# A nanobody against bacterial phosphoenolpyruvate synthase

The surface covered by this nanobody was a patch of bacterial phosphoenolpyruvate synthase formed by two helical segments and the loops beside them. The structures and binding effects described here were all computed, not measured.

Target sequence: MKLLLKGIPASVGKVSGKARVISLSKESNKLEFGEILVVKITDAQMFVDIMTKAKGLVTDLGGVTSHPAIVSRELGIPCVVATQKATNIIKTGMKIVVDGEKGEVYESD

Starting nanobody: QVQLQESGGGLVQAGGSLRLSCAASGNTSGIKNMGWYRQAPGKEREFVAAITRVGITNYADSVKGRFTISRDNAKNTVYLQMNSLKPEDTAVYYCASNAGRYWGQGTQVTVSS

Co-folded model of the target and the binder:
Amino acid sequence: MKLLLKGIPASVGKVSGKARVISLSKESNKLEFGEILVVKITDAQMFVDIMTKAKGLVTDLGGVTSHPAIVSRELGIPCVVATQKATNIIKTGMKIVVDGEKGEVYESD
Amino acid sequence: QVQLQESGGGLVQAGGSLRLSCAASGNTSGIKNMGWYRQAPGKEREFVAAITRVGITNYADSVKGRFTISRDNAKNTVYLQMNSLKPEDTAVYYCASNAGRYWGQGTQVTVSS
């Protein structure tokens, strides 16, 4: 596995899956079941799609008390925030691993 | 470690009802979001319903108005009440927690026409 990004660990756990990069909150319906959501930041519009579809969450912005951190802990999914450039580096369809304990994101084979 | 055990599956006539249960055991302190997913033969596993620890629910469009998810946090158990069952509801139903981080073994639901 190749280390892609570091950020702030926001919700513990480790998952692998296909990335879904979303630019706008209103596009969260593009998320498919079992994907890892990659976005600049989350907000209340995205909650239902995250709850029902996302197995992990990676954001460019945010901190330990930001919306993505709070939501990911509530739902029990691994989350890394404050990666700065996840939406630029990660492409939809890329297989990634989210390490919510170390605050790291890897590309997997 | 967490174990999820489904029960309540079986054979039922179209239009009938079943109630599924999923009991969680082991280190359950990390269990937050719980839900039901199903897989018909030759198809991918699909979302059915989910419920958060505080009771926020969501349903797949195909089951809205027919299925009801609920939970008993004291028992670490989630339920799926399935009414007005149709043959297309036939599948193995899996309990899952934390958006599929933990899975049960599955319980068969067969709806005859």

Residues are numbered sequentially along each chain, without an antibody numbering scheme. At the start, the binder's CDR2 lay along the target helix carrying Val48, Met51 and Thr52. CDR1 reached both Met51 and the target's Glu74 to Gly76 stretch, and CDR3 also met Gly76. Framework residues Tyr37 and Trp103 rested on target Phe33, and framework Phe47 on target Thr52.

Each variant was built from and compared with the reference, meaning the best design up to that point. Mutations always refer to the binder.

## The CDRs around target Gly76 and Met51

The N98A mutation compromised predicted affinity for the target. Binder Asn98, in CDR3, had packed against target Gly76, and with alanine the complex had no reliable pose. Glycine leaves its backbone exposed, so an amide side chain may suit this spot better than a lone methyl group.

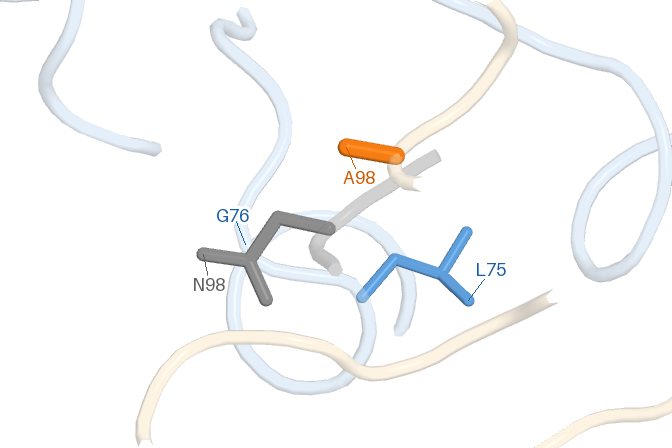
N98A near target Leu75 and Gly76, with the old side chain gray, the new one orange and target residues blue. These views use one predicted model apiece and draw its polar contacts as dashes; the description keeps to bonds found in a majority of the models.

The A50I+N98D variant was predicted to have impaired binding. Binder Ala50, in CDR2, had only grazed target Met51, while Asn98 had rested on Gly76, and the variant could not be placed with confidence. Isoleucine added bulk, and aspartate exchanged a hydrogen-bond donor for a negative charge. Either could have been responsible.

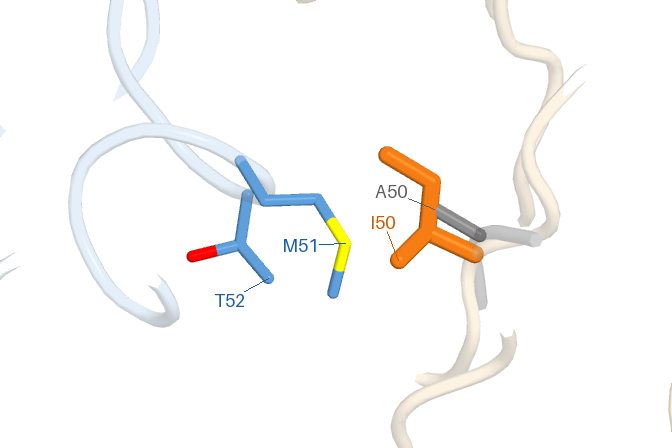
A50I beside target Met51 and Thr52.

The binder bearing N33F+V54T underperformed the reference in the predictions. In CDR1, Asn33 had hydrogen-bonded to the backbone of target Met51 and packed on Leu75, whereas CDR2's Val54 had just brushed Glu74. No dependable pose remained. A phenyl ring cannot replace that hydrogen bond, though the effect of Thr54 was not separated out.

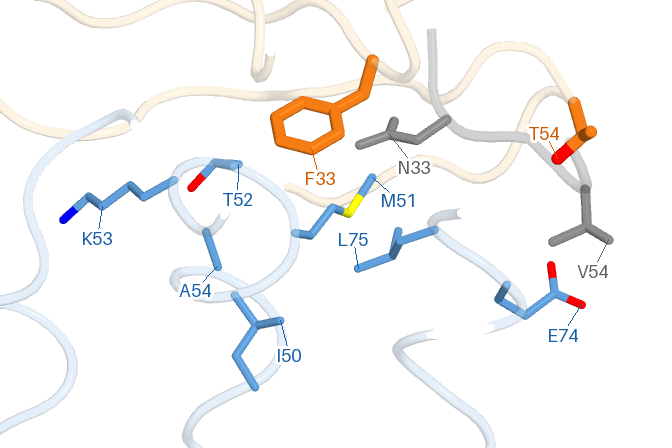
N33F+V54T with target Met51, Glu74, Leu75 and nearby residues.

In the N33Y+A99D variant, the binder's modelled hold on the target was weaker, and its placement became uncertain. Tyrosine again put a large ring where binder Asn33 had bonded to the target backbone. In CDR3, Ala99 had lightly touched target Ala54 and Lys55, and aspartate may have been costly to bury there despite the nearby lysine. The starting design remained the reference.

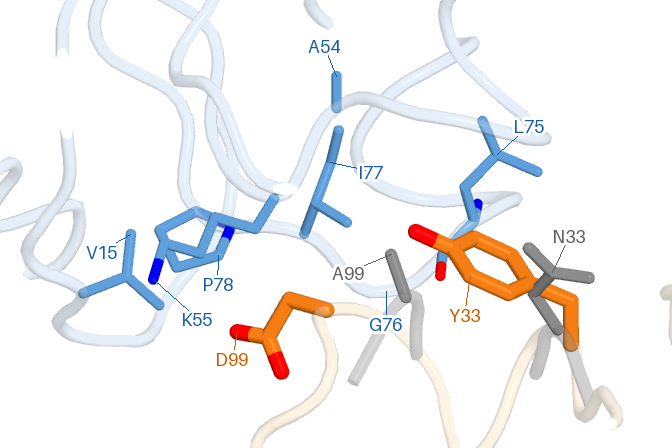
N33Y+A99D laid onto the earlier design's pose, near target Ala54, Lys55 and Leu75.

## CDR2 along the Met51 helix

Variant A50P gave predicted affinity parity. Proline packed against target Met51, which binder Ala50 had only skimmed. Its compact nonpolar ring suited a methionine neighbour, but the added contact brought no clear benefit, and the mutation was not kept.

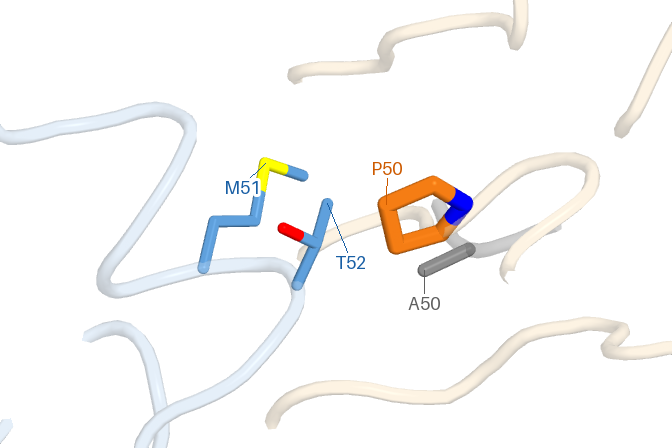
A50P beside target Met51 and Thr52.

Introduced into this binder, T57F was a neutral change for predicted binding. Like the threonine before it, binder Phe57 hardly reached target Met51, so the ring apparently had little to bury against. The adjacent Ile56 gained packing on target Phe47, but the reference stayed the same.

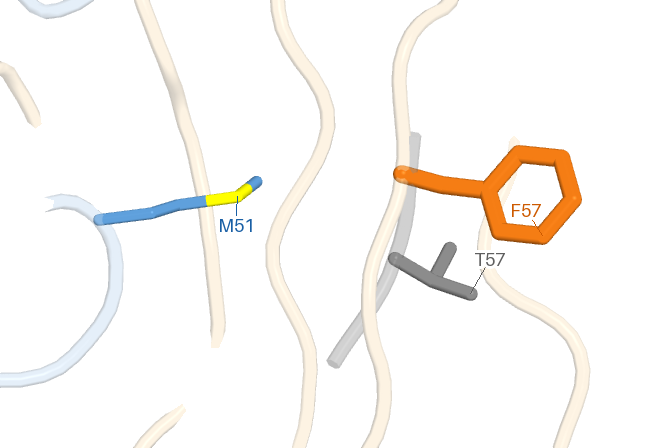
T57F near target Met51.

## The surface between the target helices and its Glu74 edge

The N33T+A99V mutations greatly boosted predicted affinity. Binder Thr33 kept the packing on target Leu75, while its hydrogen bond went to the backbone of Glu74 instead of Met51. Where Ala99 had made only glancing contact, Val99 nestled against target Met51, Thr52, Lys53, Ala54 and Ile77. Binder Ile56 also packed on target Phe47.

Valine plausibly filled a small, partly hydrophobic hollow while threonine secured the neighbouring backbone, but neither mutation was tested alone in the starting design. Both were carried forward in the new reference.

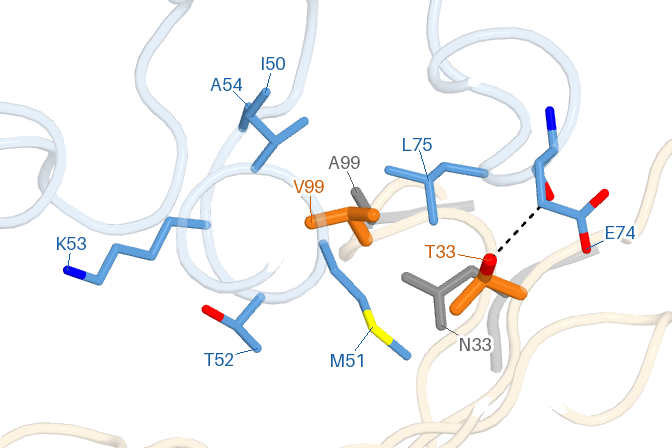
N33T+A99V with target Met51, Ala54, Glu74, Leu75 and nearby residues.

In predicted binding, the K32E+V99Q variant was severely impaired. Binder Lys32, in CDR1, had lain against target Leu75 and Gly76, and Val99 had occupied the hollow. The variant had no trustworthy pose. Glutamate reversed a charge near target Glu74, and glutamine put a longer, polar group among nonpolar side chains, so both were plausible liabilities.

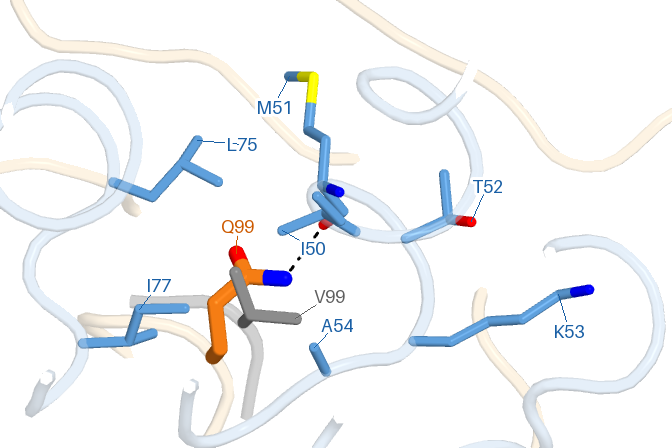
V99Q among target Met51, Ala54, Ile77 and their neighbours.

The binder bearing V99I was predicted to fall far short of the reference. Ile99 still packed on target Met51, Lys53, Ala54 and Ile77 but no longer on Thr52, and binder Thr33 gained a hydrogen bond to the backbone of Leu75. These modest shifts did not explain so large a loss. Since isoleucine is only one methylene larger than valine, the result suggested a tight size limit.

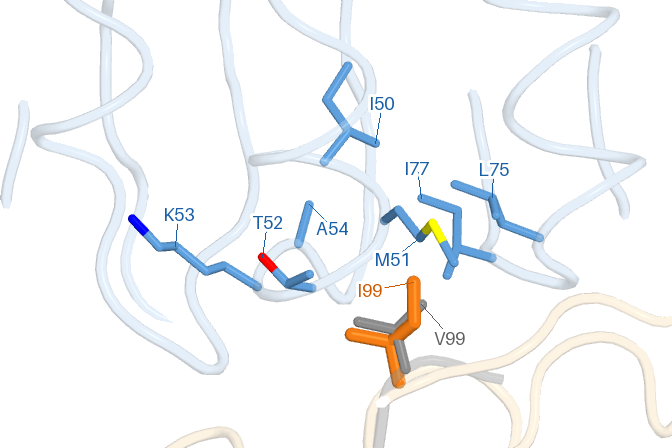
V99I among target Met51, Thr52, Ala54, Ile77 and their neighbours.

In the V54N variant, the computed hold on the target was essentially unchanged. Binder Val54, which packed on target Glu74 in this reference, gave way to an asparagine that hydrogen-bonded to it. The new bond may simply have offset the lost packing, and valine was retained.

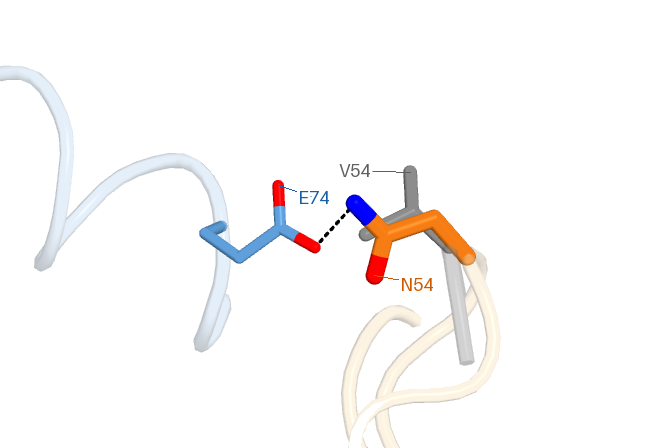
V54N beside target Glu74.

Variant T33H+V99M brought a large predicted affinity loss and no credible pose. Binder Thr33 had bonded to the backbone of target Glu74 and packed on Leu75, with Val99 seated beside Met51 and Ile77. Histidine can form hydrogen bonds and methionine is hydrophobic, but each is larger than the residue it replaced, so either may have crowded the interface.

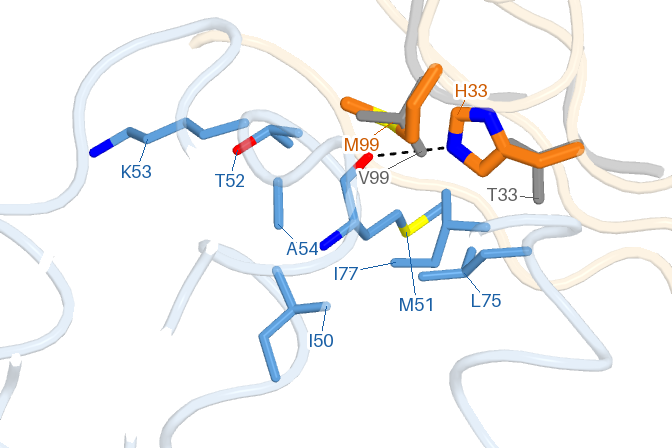
T33H+V99M near target Met51, Ala54, Leu75 and Ile77.

R53K was predicted to be neutral for binding. Arginine and lysine at this CDR2 position both made only marginal contact with target Glu74. The swap preserved a positive charge at the periphery, which probably explained the indifference, and it was not adopted.

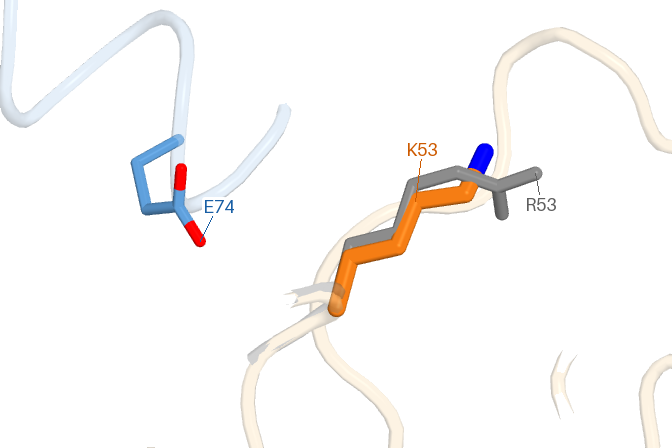
R53K near target Glu74.

The V99P mutation sharply compromised modelled affinity. The packing of binder Val99 from target Met51 to Ala54 and on Ile77 gave way to an unresolved binding mode. Proline is close to valine in size, but it lacks the branched shape and a backbone NH, and it may have distorted CDR3.

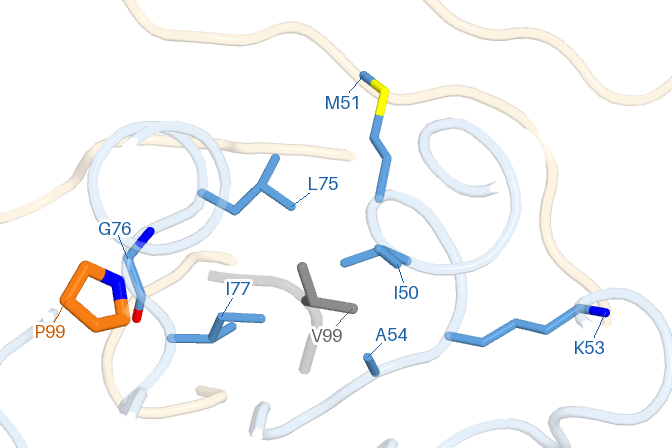
V99P laid onto the earlier design's pose, near target Met51, Ala54 and Ile77.

Binding of the K32P+V99A variant was predicted to be badly impaired, with no settled pose. Proline removed the long side chain that binder Lys32 had laid on target Leu75 and Gly76, and alanine removed the branches that Val99 had set into the hollow. The starting design had held a pose with Ala99, so Pro32 may have contributed, although the two effects could not be separated.

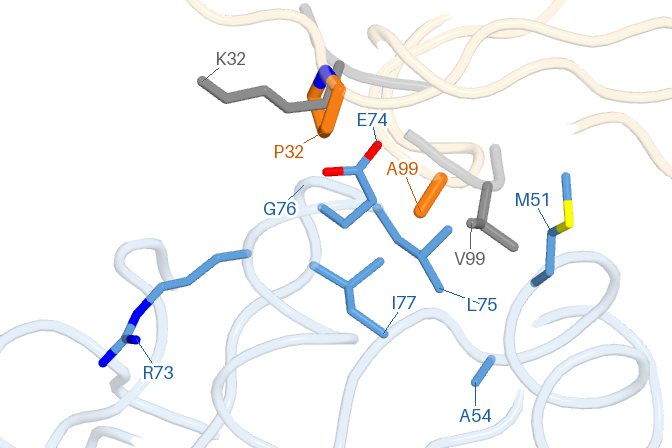
K32P+V99A laid onto the earlier design's pose, near target Met51, Leu75, Gly76 and Ile77.

The binder bearing N98L+V99M greatly underperformed the reference in the predictions and could not be positioned reliably. In the reference, binder Asn98 both packed on target Gly76 and hydrogen-bonded to its backbone, a bond that leucine's side chain cannot make. Methionine also replaced the compact Val99 with a longer, flexible chain. Extra hydrophobicity across these two positions was evidently no substitute for fit.

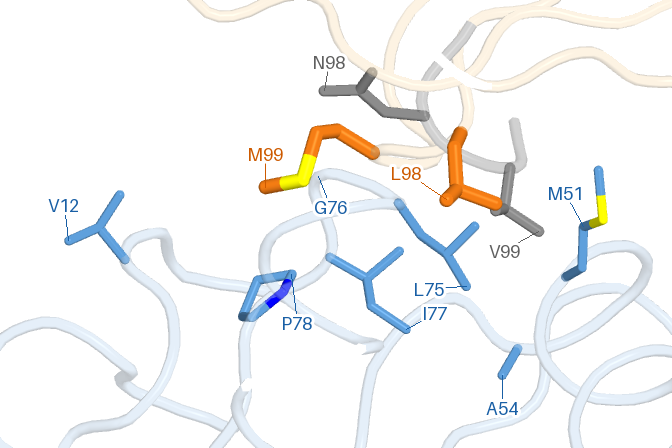
N98L+V99M laid onto the earlier design's pose, near target Met51, Gly76 and Ile77.

In the T33V variant, the binder's predicted hold was far weaker, and no convincing pose emerged. Valine has nearly the shape of threonine, with a methyl in place of the hydroxyl. It could in principle have packed on target Leu75 as binder Thr33 did, so the loss pointed to the hydroxyl and its bond to the Glu74 backbone.

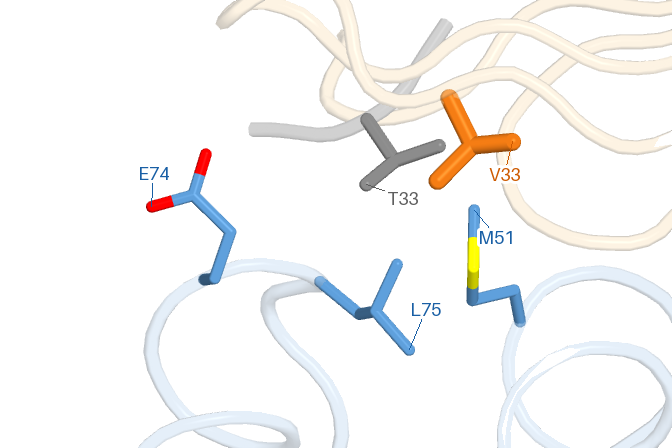
T33V near target Met51, Glu74 and Leu75.

Variant V54S gave a predicted affinity gain. Binder Ser54 hydrogen-bonded to target Glu74 where valine had packed against it, and Thr33 gained a bond to the backbone of Leu75. Asn54 had also bonded to Glu74 without benefit, so serine's smaller size may have mattered, perhaps by letting the loops settle closer. This variant became the reference.

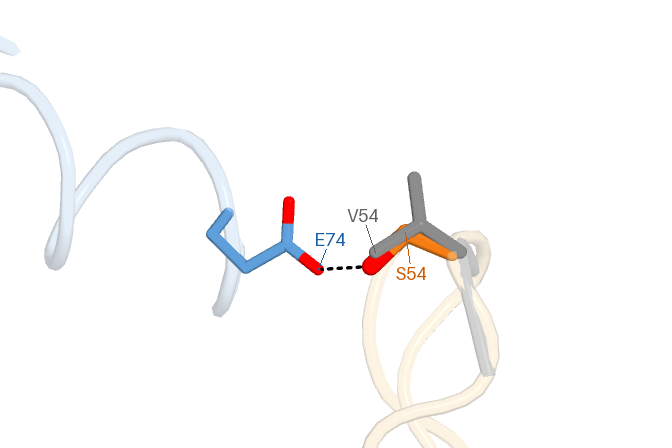
V54S beside target Glu74.

## The rim of the interface

Introduced into this binder, S54E+G100W was a major setback for predicted binding and left the pose undetermined. Glutamate replaced the hydrogen-bonding binder Ser54 with a negative charge facing target Glu74. In CDR3, Gly100 had scarcely touched target Phe33, and tryptophan added bulk while limiting backbone freedom. Repulsion, crowding or both could have been at work.

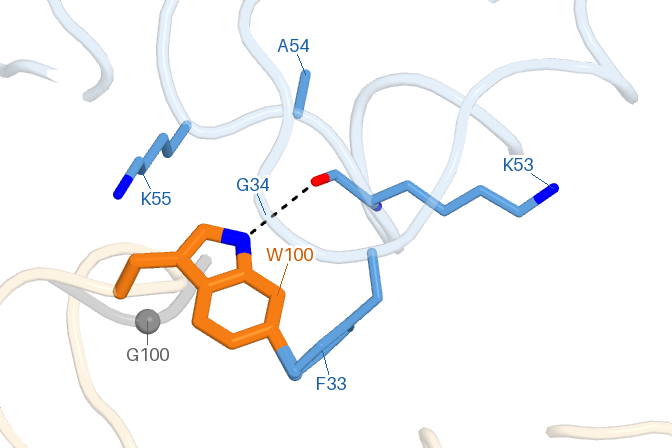
G100W near target Phe33, Lys53, Ala54 and Lys55.

The K32V+R101S mutations heavily compromised predicted affinity. Binder Val32 packed on target Glu74, whereas Lys32 had covered Leu75 and Gly76. In CDR3, Arg101 had brushed target Gly13, Lys14 and Pro78, while Ser101 made no lasting contact.

The changes reached the centre as well. Binder Thr33 lost its packing on target Leu75, and Val99 left Met51 and Ile77 and picked up Phe33. The binder appeared to have shifted, suggesting that one or both long, basic side chains had helped to orient it. The variant was not kept.

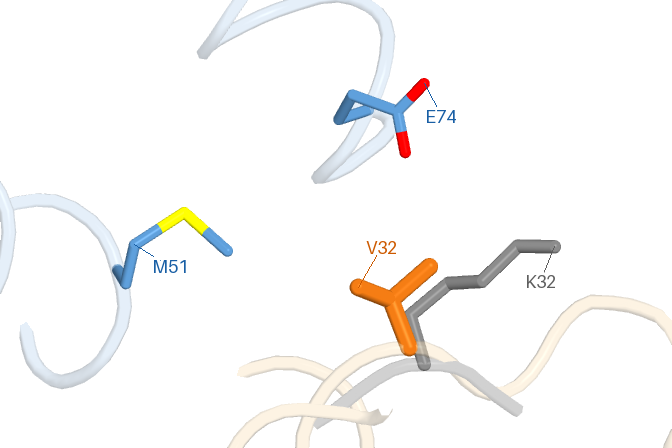
K32V near target Met51 and Glu74, with the old binder laid onto the new pose.

## What this target wants from a binder

The best design overall carried N33T+V54S+A99V. It had a confidently modelled interface and was predicted to bind far better than the starting nanobody.

Final nanobody: QVQLQESGGGLVQAGGSLRLSCAASGNTSGIKTMGWYRQAPGKEREFVAAITRSGITNYADSVKGRFTISRDNAKNTVYLQMNSLKPEDTAVYYCASNVGRYWGQGTQVTVSS

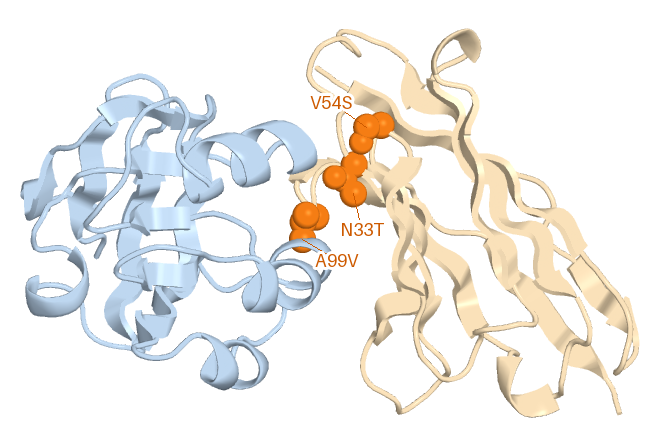
The whole final complex, with the target pale blue, the binder pale orange and the side chains that differ from the start as orange spheres.

The predictions favored a compact, branched hydrophobe at binder position 99, specifically valine, against target Met51 to Ala54 and Ile77. Around it they favored small polar side chains. In the final model, binder Thr33 bonded to the backbone of target Leu75, Asn98 to the backbone of Gly76, and Ser54 and Thr52 to Glu74.

Binder Lys32 lay over target Leu75 and Gly76, while Ile56 and Asn58 covered the helix at target Phe47, Val48 and Met51. From the framework, Tyr37 and Trp103 packed on target Phe33, and Tyr37 and Phe47 engaged target Thr52. Binder positions 50, 53 and 57 tolerated the single mutations tried, without predicted gain.

The clearest things to avoid, according to the predictions, were isoleucine or proline at binder position 99, loss of the hydroxyl from Thr33, and trimming Asn98 to alanine. Paired mutations also argued, less directly, against rings at position 33, long or charged side chains at 99, acidic residues near target Glu74, and replacing Lys32.